A methionine sat on a strand of the target, offering its flexible, oily side chain to whatever lay alongside. That target was a DUF6382 domain-containing protein from Bacillota, or possibly a single domain of it, and its partner was a 77-residue minibinder.

The target's sequence was: MFDKVIVKFKEEQLSYEEKIDVLTDGVCKGILPISIMKKGSEITGFYSTAGYKRIAECKRLEADKVLTVVEKTISAMEECNQYLIFPEEFVLDINTVYIKENFENIKFTYVPDRNRIKAEKKLSCFIRDLKSLTTDNGRLYLEMLGQMADTENLSITKMKAFVFQLKREVNLCEIH

The binder began as: SKRRLRIRMILSDPNKKGEEIKVVLGPITETDGEDDLLTEEEREQKRFYKQVKAELREWAREEGLNVKVEEEEVEDQ

In silico complex, binder last:
Amino acid sequence: MFDKVIVKFKEEQLSYEEKIDVLTDGVCKGILPISIMKKGSEITGFYSTAGYKRIAECKRLEADKVLTVVEKTISAMEECNQYLIFPEEFVLDINTVYIKENFENIKFTYVPDRNRIKAEKKLSCFIRDLKSLTTDNGRLYLEMLGQMADTENLSITKMKAFVFQLKREVNLCEIH
Amino acid sequence: SKRRLRIRMILSDPNKKGEEIKVVLGPITETDGEDDLLTEEEREQKRFYKQVKAELREWAREEGLNVKVEEEEVEDQ
């Protein structure tokens, strides 16, 4: 299957023993469907990416679309939190974030992250990295998000509310 | 009606005791009827897991590993 990503990691990189069961149950909609192969302490995950596009492959996203990427990334982070899959535990960047072709939702590949950086900081870094994938207008809105996140130290929930506000502004200002 | 199934595979080398490779596939969604009753995402997931299962069986055959396959129904949350 060419719509597949393979990730290898060690069992000790997981935060608790039940993590594999949660990942493989498919109940967390913020994570791509996964198969797990365990050999000793070595774990290999096989992710289906069918119907999804890796964000790093997107080009020149319009402002409303790139803001939707941020919105849906936050929604996927919130979904993961409900199942105790905390964003601090996994890599969150343009290579591990996948968007449905119609921008309906976002899902992650779970790649353990040794750095354990706060979720809000990972989101801020992700927003910064999105700037290379959008138009000049989209970049201006992403700069506003990044500045607000850094200055106000906002939670991901409050960032989501600000994203909705900016999406409204994009719709009112982009008369084409 | 729809059922969610998990597939477990255990791969073992008959010449090396205590070494097992444990694989968890799924869940996949099954219906009493044909796949047409599944969403596109459910059909893609089913194809994905069947392909992974087939690839692992072939790899196990090439490596001389015994394969045990079990299916179990997965409870919703």
């Amino acid at each position: 299957m060419f719509d597949k990503v393979i990730v290898k990691f060690k069992e000790e990189q997981l935060s608790y023993e039940e993590k594999i069961d949660v990942l493989t149950d498919g109940v967390c909609k913020g994570i791509l469907p996964i198969s797990i192969m365990k050999k000793g302490s070595e774990i290999t995950g096989f992710y289906s990416t069918a119907g999804y596009k890796r964000i790093a492959e997107c080009k020149r996203l319009e402002a409303d679309k790139v803001l939707t990427v941020v919105e849906k990334t936050i929604s996927a982070m919130e979904e993961c939190n409900q199942y105790l899959i905390f964003p601090e535990e996994f890599v969150l960047d343009i290579n591990t974030v996948y968007i449905k072709e119609n921008f309906e939702n976002i899902k992650f590949t779970y790649v353990p992250d040794r750095n354990r950086i706060k979720a809000e900081k990972k989101l801020s870094c992700f927003i910064r990295d999105l700037k290379s994938l959008t138009t000049d207008n989209g970049r201006l809105y992403l700069e506003m998000l990044g500045q607000m996140a850094d200055t106000e130290n906002l939670s991901i929930t409050k960032m989501k509310a600000f994203v909705f506000q900016l999406k409204r502004e994009v719709n009112l200002c982009e008369i084409h | 009606s729809k059922r969610r199934l998990r597939i477990r595979m255990i791969l073992s080398d008959p010449n090396k005791k205590g070494e097992e490779i444990k694989v968890v596939l799924g869940p996949i969604t099954e219906t009493d009827g044909e796949d047409d009753l599944l969403t596109e995402e459910e059909r893609e997931q089913k194809r994905f897991y069947k392909q992974v299962k087939a690839e692992l069986r072939e790899w196990a055959r090439e490596e001389g590993l015994n394969v045990k396959v079990e299916e179990e129904e997965v409870e919703d949350q």

The methionine was the target's Met37. The binder's second strand ran beside it, hydrogen-bonded backbone to backbone, while the binder's helix lay against neighbouring parts of the site. No affinity was measured here: every structure and every outcome was a computed prediction. Each candidate carried one or more swaps in the working design, meaning the best binder so far.

The first candidate had asparagine in place of Tyr49, a helix residue that had rested on the target's Pro33 and Ile34 and hydrogen-bonded to the Ile34 backbone. Against the target, it was predicted to perform far better than the start, and it became the working design. Asn49 only grazed the target's Ser35, and the binder's Glu41 lost a salt bridge to the target's Lys107. Fewer contacts hardly explained a gain, though removing the bulky ring may have let the binder settle closer.

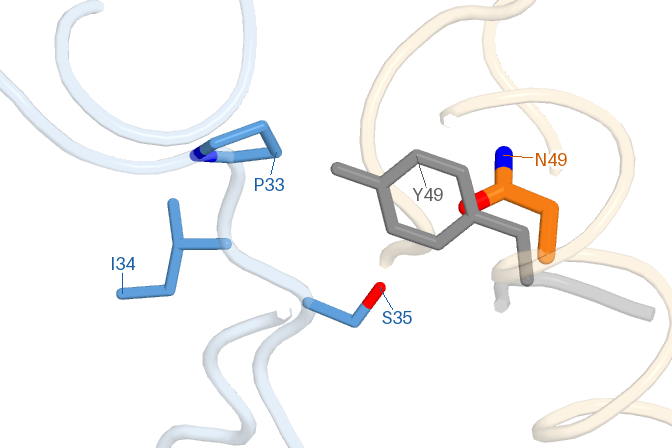
Asparagine in place of Tyr49 near the target's Pro33, Ile34 and Ser35, with the old side chain gray, the new one orange and target residues blue. These views use one predicted model apiece and draw its polar contacts as dashes; the text follows the consensus of the predictions, so the two can differ.

Next came leucine in place of Ile21 and methionine in place of Val24, both on the second strand. Ile21 had lain against the target's Met37 and Lys39, while Val24 touched its Thr24 and shared a backbone hydrogen bond with its Ile36. With these swaps, predicted binding weakened. Leu21 kept the same partners, and Met24 kept the backbone bond but traded Thr24 for the target's Ile20 and Ile36. Both swaps removed beta-branched residues, which suit strands, but neither could be blamed alone.

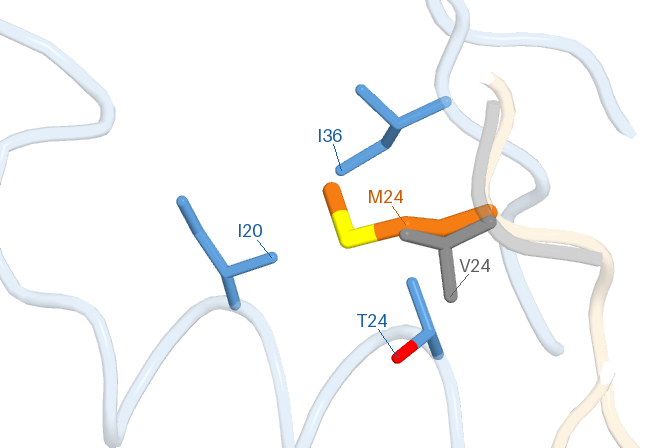
Methionine in place of Val24, with the target's Ile20, Thr24 and Ile36.

Another candidate put aspartate in place of Ile21, changing only that neighbour of the target's Met37 and Lys39. Carrying it, the binder was severely impaired in predicted binding. No reliable bound arrangement emerged. A short, charged side chain was probably a poor cover for methionine, even with a lysine nearby.

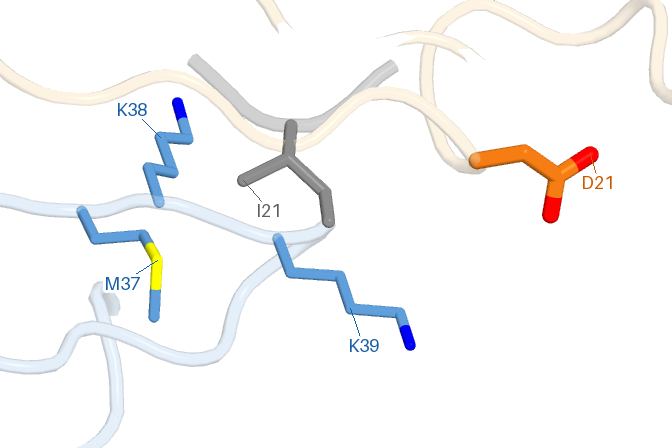
Aspartate in place of Ile21, laid onto the earlier pose beside the target's Met37, Lys38 and Lys39.

On the helix, lysine went in place of Gln51, which had just brushed the target's Met1. Relative to the working design, this made an equivalent binder in the prediction, and it was not kept. Lys51 and the binder's Glu55 now leaned on the target's Phe2, and Glu41 regained its bridge to the target's Lys107. Those additions apparently counted for little.

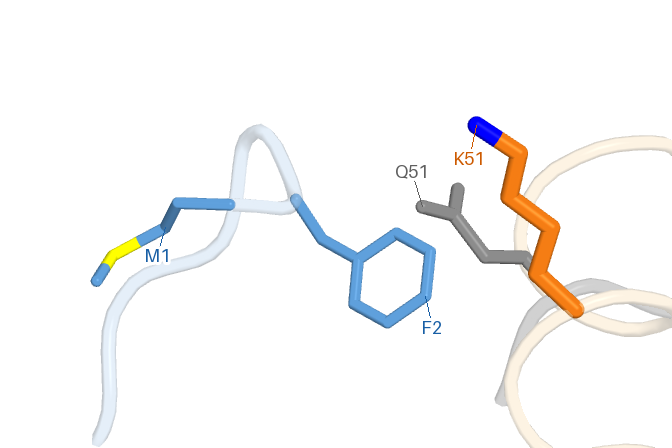
Lysine in place of Gln51, with the target's Met1 and Phe2.

Then came glutamine in place of Glu40, a helix residue with no lasting hold on the target. Computed binding after the swap remained comparable, and the working design stayed. Gln40 found no partner either, although Glu41 again reached the target's Lys107. The charge at position 40 seemed dispensable.

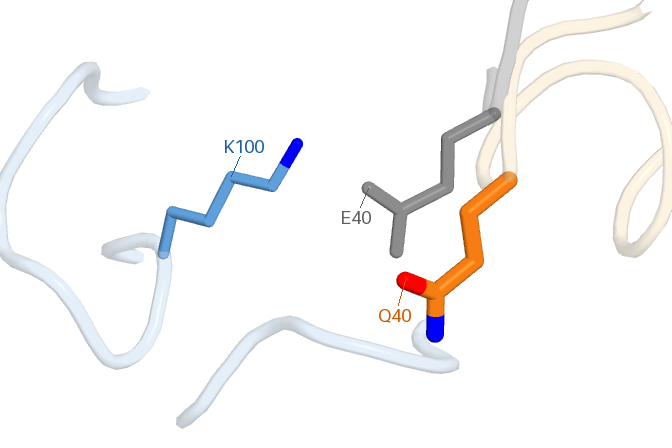
Glutamine in place of Glu40, with the target's Lys100.

Further along the helix, glutamate went in place of Leu56, which had lightly touched the target's Met37. This variant was predicted to perform worse than the working design. Glu56 skimmed the target's Met37 and Phe46, so the likely cost was a charge beside an oily patch.

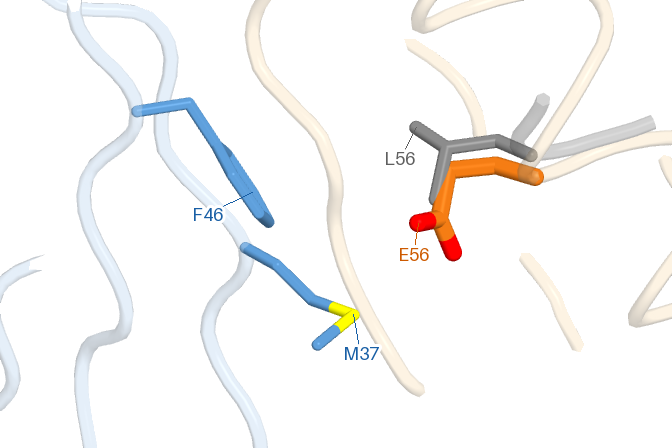
Glutamate in place of Leu56, with the target's Met37 and Phe46.

The following candidate had tyrosine in place of Glu30, a loop residue without steady target contact. With this swap, modelled binding improved, and it joined Asn49 in the working design. Tyr30 made no steady contact either. However, the binder's Ile28 came to rest on the target's Asp25, while the binder's Arg4 and Pro27 let go of that residue. The benefit may have come indirectly, through a resettled loop.

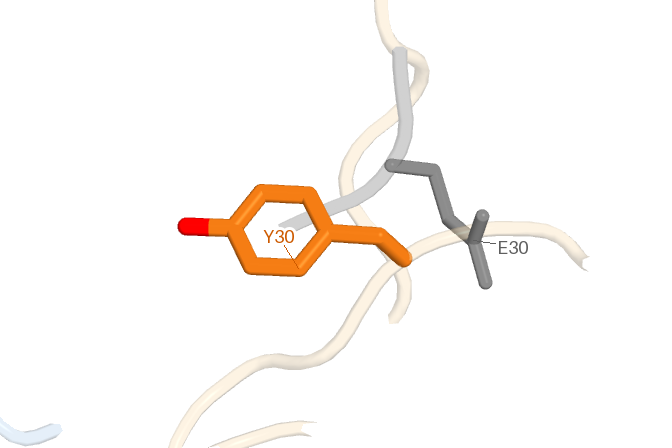
Tyrosine in place of Glu30, with no target residue close enough to draw.

On this new background, glutamate was again tried in place of Leu56, at the fringe of the target's Met37. Carrying it, the binder was heavily impaired in computed binding, and no pose could be trusted. Together, the two attempts suggested that even a lightly touching leucine could matter, perhaps by supporting the binder's own fold as well.

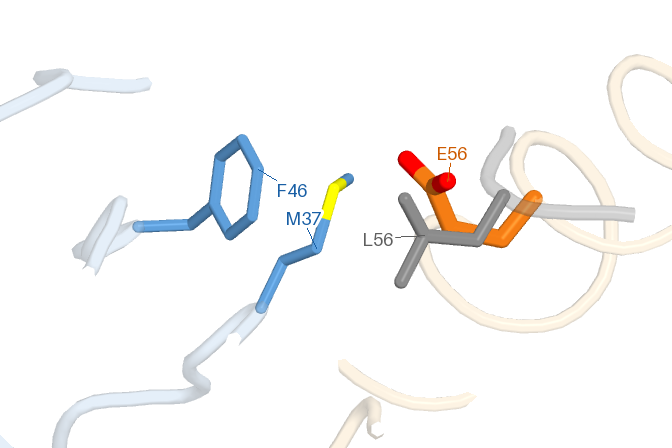
Glutamate in place of Leu56 in the Tyr30 design, with the target's Met37 and Phe46.

Back on the second strand, tyrosine went in place of Val23, which had pressed against the target's Met37. Relative to the working design, that made a far poorer predicted binder. Its placement on the target was uncertain, so new contacts could not be read. The ring was plausibly too large for the space valine had filled.

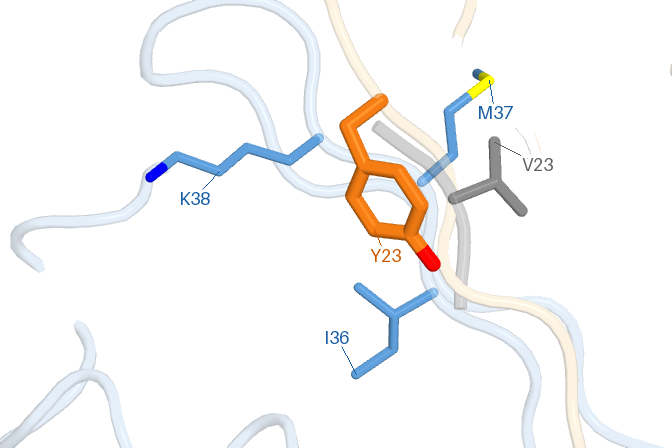
Tyrosine in place of Val23, laid onto the earlier pose beside the target's Ile36, Met37 and Lys38.

Next door, alanine went in place of Lys22, whose backbone had hydrogen-bonded to that of the target's Lys38. Predicted binding deteriorated. The bond survived, but the helix contacts shifted, with the binder's Phe48 leaving the target's Tyr47 and gaining its Ala50. Alanine's weaker preference for strands might have contributed, though the contacts gave no clear answer.

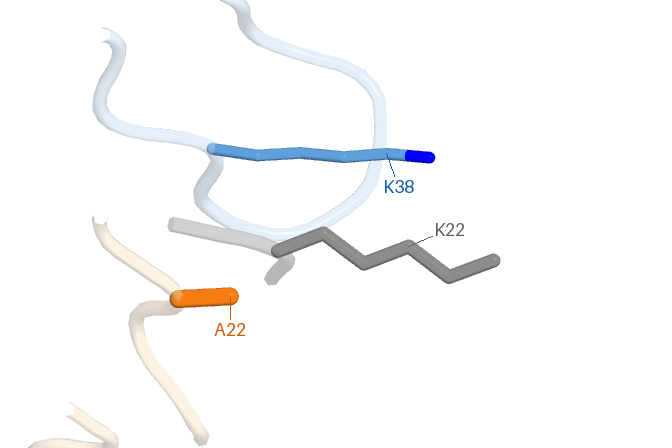
Alanine in place of Lys22, with the target's Lys38.

Another candidate had tyrosine in place of Gly26, a loop residue whose backbone had hydrogen-bonded to the target's Ile34 and Ser35. It was predicted to perform on par with the working design, and was left behind. Tyr26 kept the Ser35 bond and lay against the target's Gly26, Pro33 and Ile34. Meanwhile the Ile34 backbone bond disappeared, as did contacts made by the binder's Pro27 and Ile28, so gains and losses perhaps cancelled.

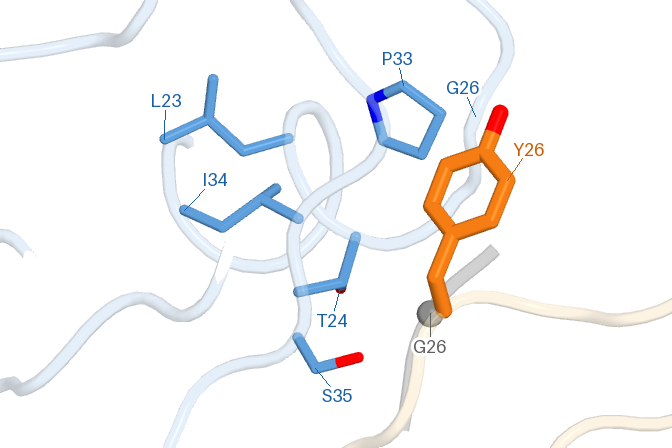
Tyrosine in place of Gly26, with target residues including Gly26, Pro33, Ile34 and Ser35.

Then serine went in place of Glu55, the helix residue that had formed a salt bridge with the target's Lys4. With serine there, computed binding weakened. Ser55 merely brushed the target's Phe2. Short and uncharged, it could not replace the ion pair, which probably accounted for the loss.

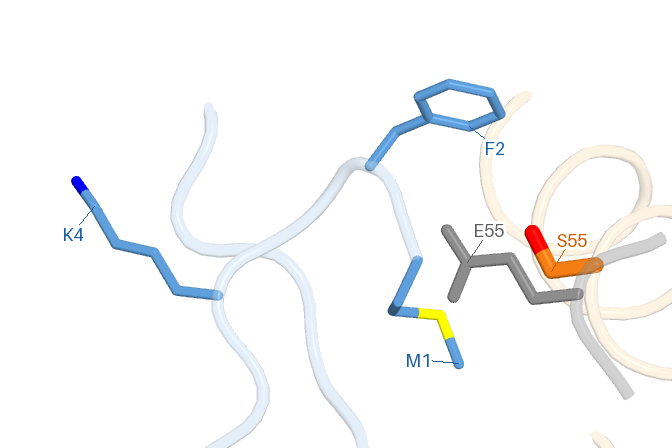
Serine in place of Glu55, with the target's Met1, Phe2 and Lys4.

On the first strand, leucine went in place of Arg6, the salt-bridge partner of the target's Asp25. Carrying leucine, the binder was greatly impaired in predicted binding. Leu6 made no stable contact, and the binder's loop slipped: Gly26, Pro27 and Ile28 lost their holds on the target's Ile34, Pro33 and Asp25, respectively. The binder's Arg4 and Pro27 returned to Asp25, evidently without compensating. The arginine's bridge had likely helped position the loop too.

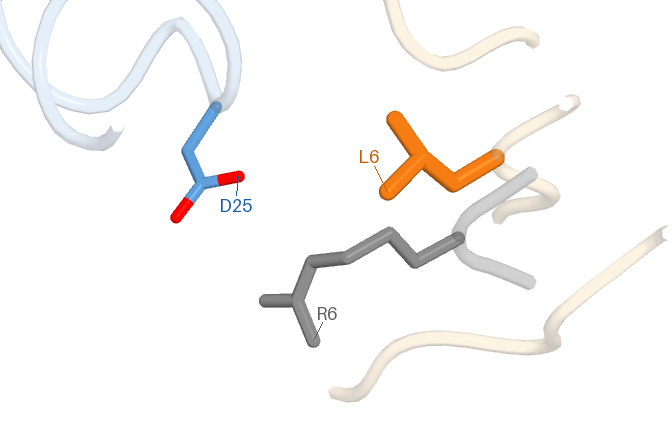
Leucine in place of Arg6, with the target's Asp25.

The next candidate had isoleucine in place of Val23, adding one carbon to a side chain that rested on the target's Met37. Relative to the working design, this made a poorer binder in the model. Ile23 still met Met37, and the binder's Glu55 picked up the target's Phe2. Since oiliness and branching were preserved, size seemed the likeliest problem.

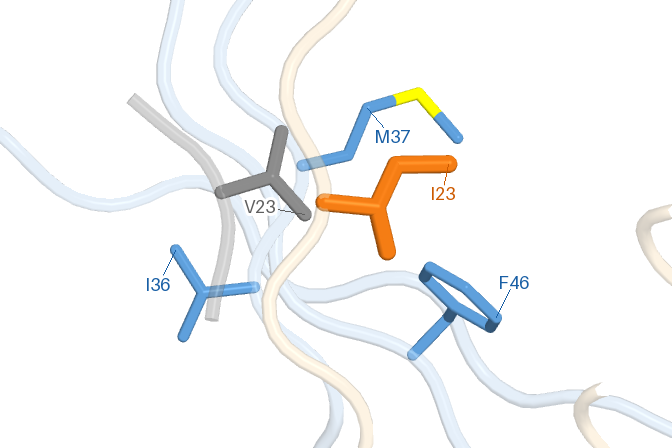
Isoleucine in place of Val23, with the target's Ile36, Met37 and Phe46.

In the loop, tyrosine went in place of Ile28, which had nestled against the target's Asp25. Predicted binding after this swap deteriorated sharply. Tyr28 had no lasting target contact, and the binder's Arg4 and Pro27 moved back to Asp25, as they had without Arg6. The ring probably could not fit the loop arrangement that had arrived with Tyr30.

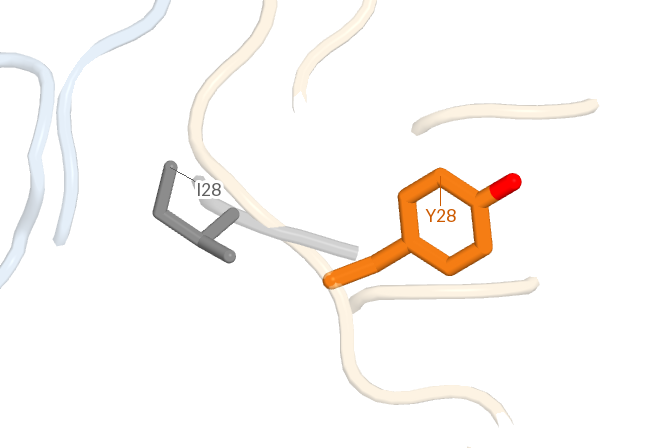
Tyrosine in place of Ile28, with the old binder laid onto the new pose and no target residue close enough to draw.

Two loop swaps then came together: isoleucine in place of Glu20, which had grazed the target's Lys38, and proline in place of Thr31, which had no steady target contact. The variant was predicted to perform better than the working design, and both swaps were carried forward. Ile20 still only grazed Lys38 and Pro31 stayed clear, while the binder's Glu41 gained a salt bridge with the target's Lys29. Proline may have stiffened its loop, or isoleucine favoured the adjoining strand, but their contributions could not be separated.

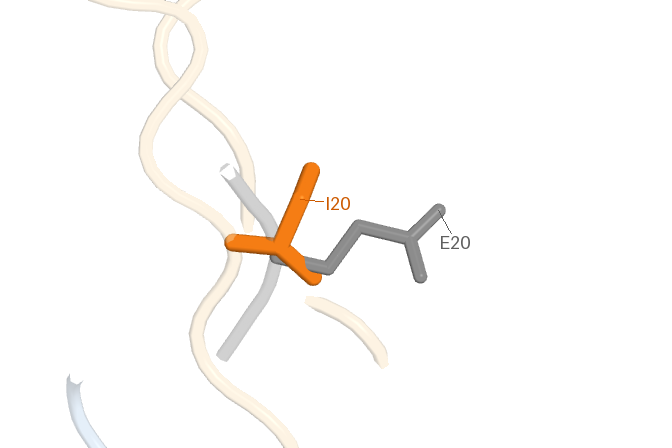
Isoleucine in place of Glu20, with no target residue close enough to draw.

This updated design then received tyrosine in place of Val23, against the target's Met37. With the swap, modelled binding weakened greatly. This time contacts could be read: Tyr23 touched the target's Met37 and Phe46, but the binder's Phe48 lost the target's Tyr47, and Glu55 lost its bridge to the target's Lys4. The ring seemed to push the helix aside, consistent with both larger residues faring poorly here.

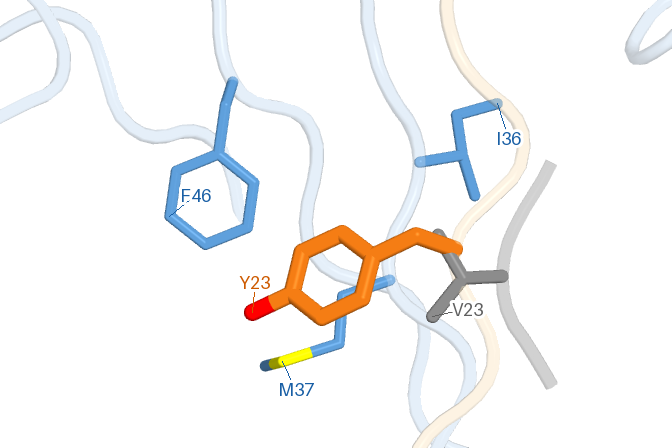
Tyrosine in place of Val23 in the updated design, with the target's Ile36, Met37 and Phe46.

Aspartate was also revisited in place of Ile21, which still lay across the target's Met37 and Lys39. Carrying it, the binder was again badly impaired in predicted binding. Asp21 touched Lys39 without forming a salt bridge, and the Met37 contact was gone. That supported the inference that this position needed to cover the methionine.

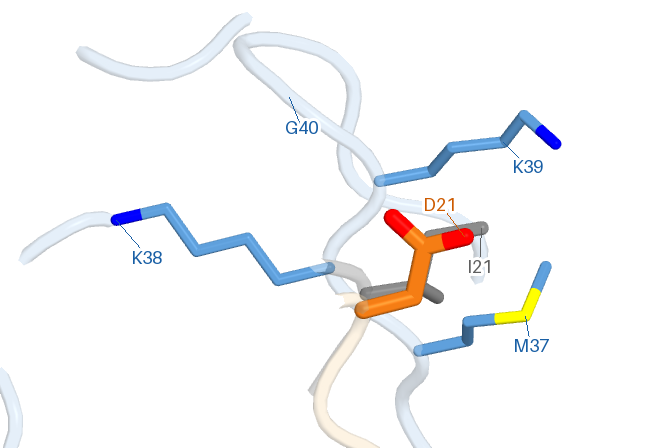
Aspartate in place of Ile21 in the updated design, with the target's Met37, Lys38, Lys39 and Gly40.

The best design overall therefore carried isoleucine in place of Glu20, tyrosine in place of Glu30, proline in place of Thr31 and asparagine in place of Tyr49. It was predicted to bind far better than the start, with a confidently modelled interface.

Its sequence was: SKRRLRIRMILSDPNKKGEIIKVVLGPITYPDGEDDLLTEEEREQKRFNKQVKAELREWAREEGLNVKVEEEEVEDQ

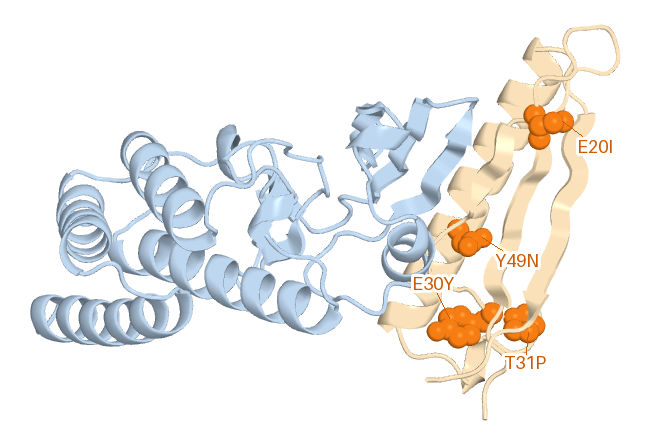
The whole final complex, with the target pale blue, the binder pale orange and side chains that differ from the start as orange spheres.

So what did this target want? The predictions favoured a binder strand paired with the target's Ile36 and Lys38, with snug, oily side chains around its Met37: isoleucine at binder position 21, valine at 23 and leucine nearby at 56. They favoured keeping Lys22 and, less certainly, Val24 on that strand. Around the edges they favoured complementary charges, with the binder's Arg6 facing the target's Asp25 and the binder's Glu55 facing the target's Lys4, along with isoleucine at loop position 28.

The final model also paired the binder's Arg8 and Glu41 with the target's Asp21 and Lys29, and set the binder's Phe48 against the target's Pro33, Phe46, Tyr47 and Ser48, though no swap tested those three binder residues.

The predictions argued against acids at binder positions 21 and 56, anything larger than valine at 23, tyrosine at 28 or 49, and giving up either tested salt bridge. Extra contacts alone were no guide. What the predictions favoured was preserving the close fit around the methionine, keeping the smaller asparagine at 49, and retaining the loop swaps that lay mostly outside the interface.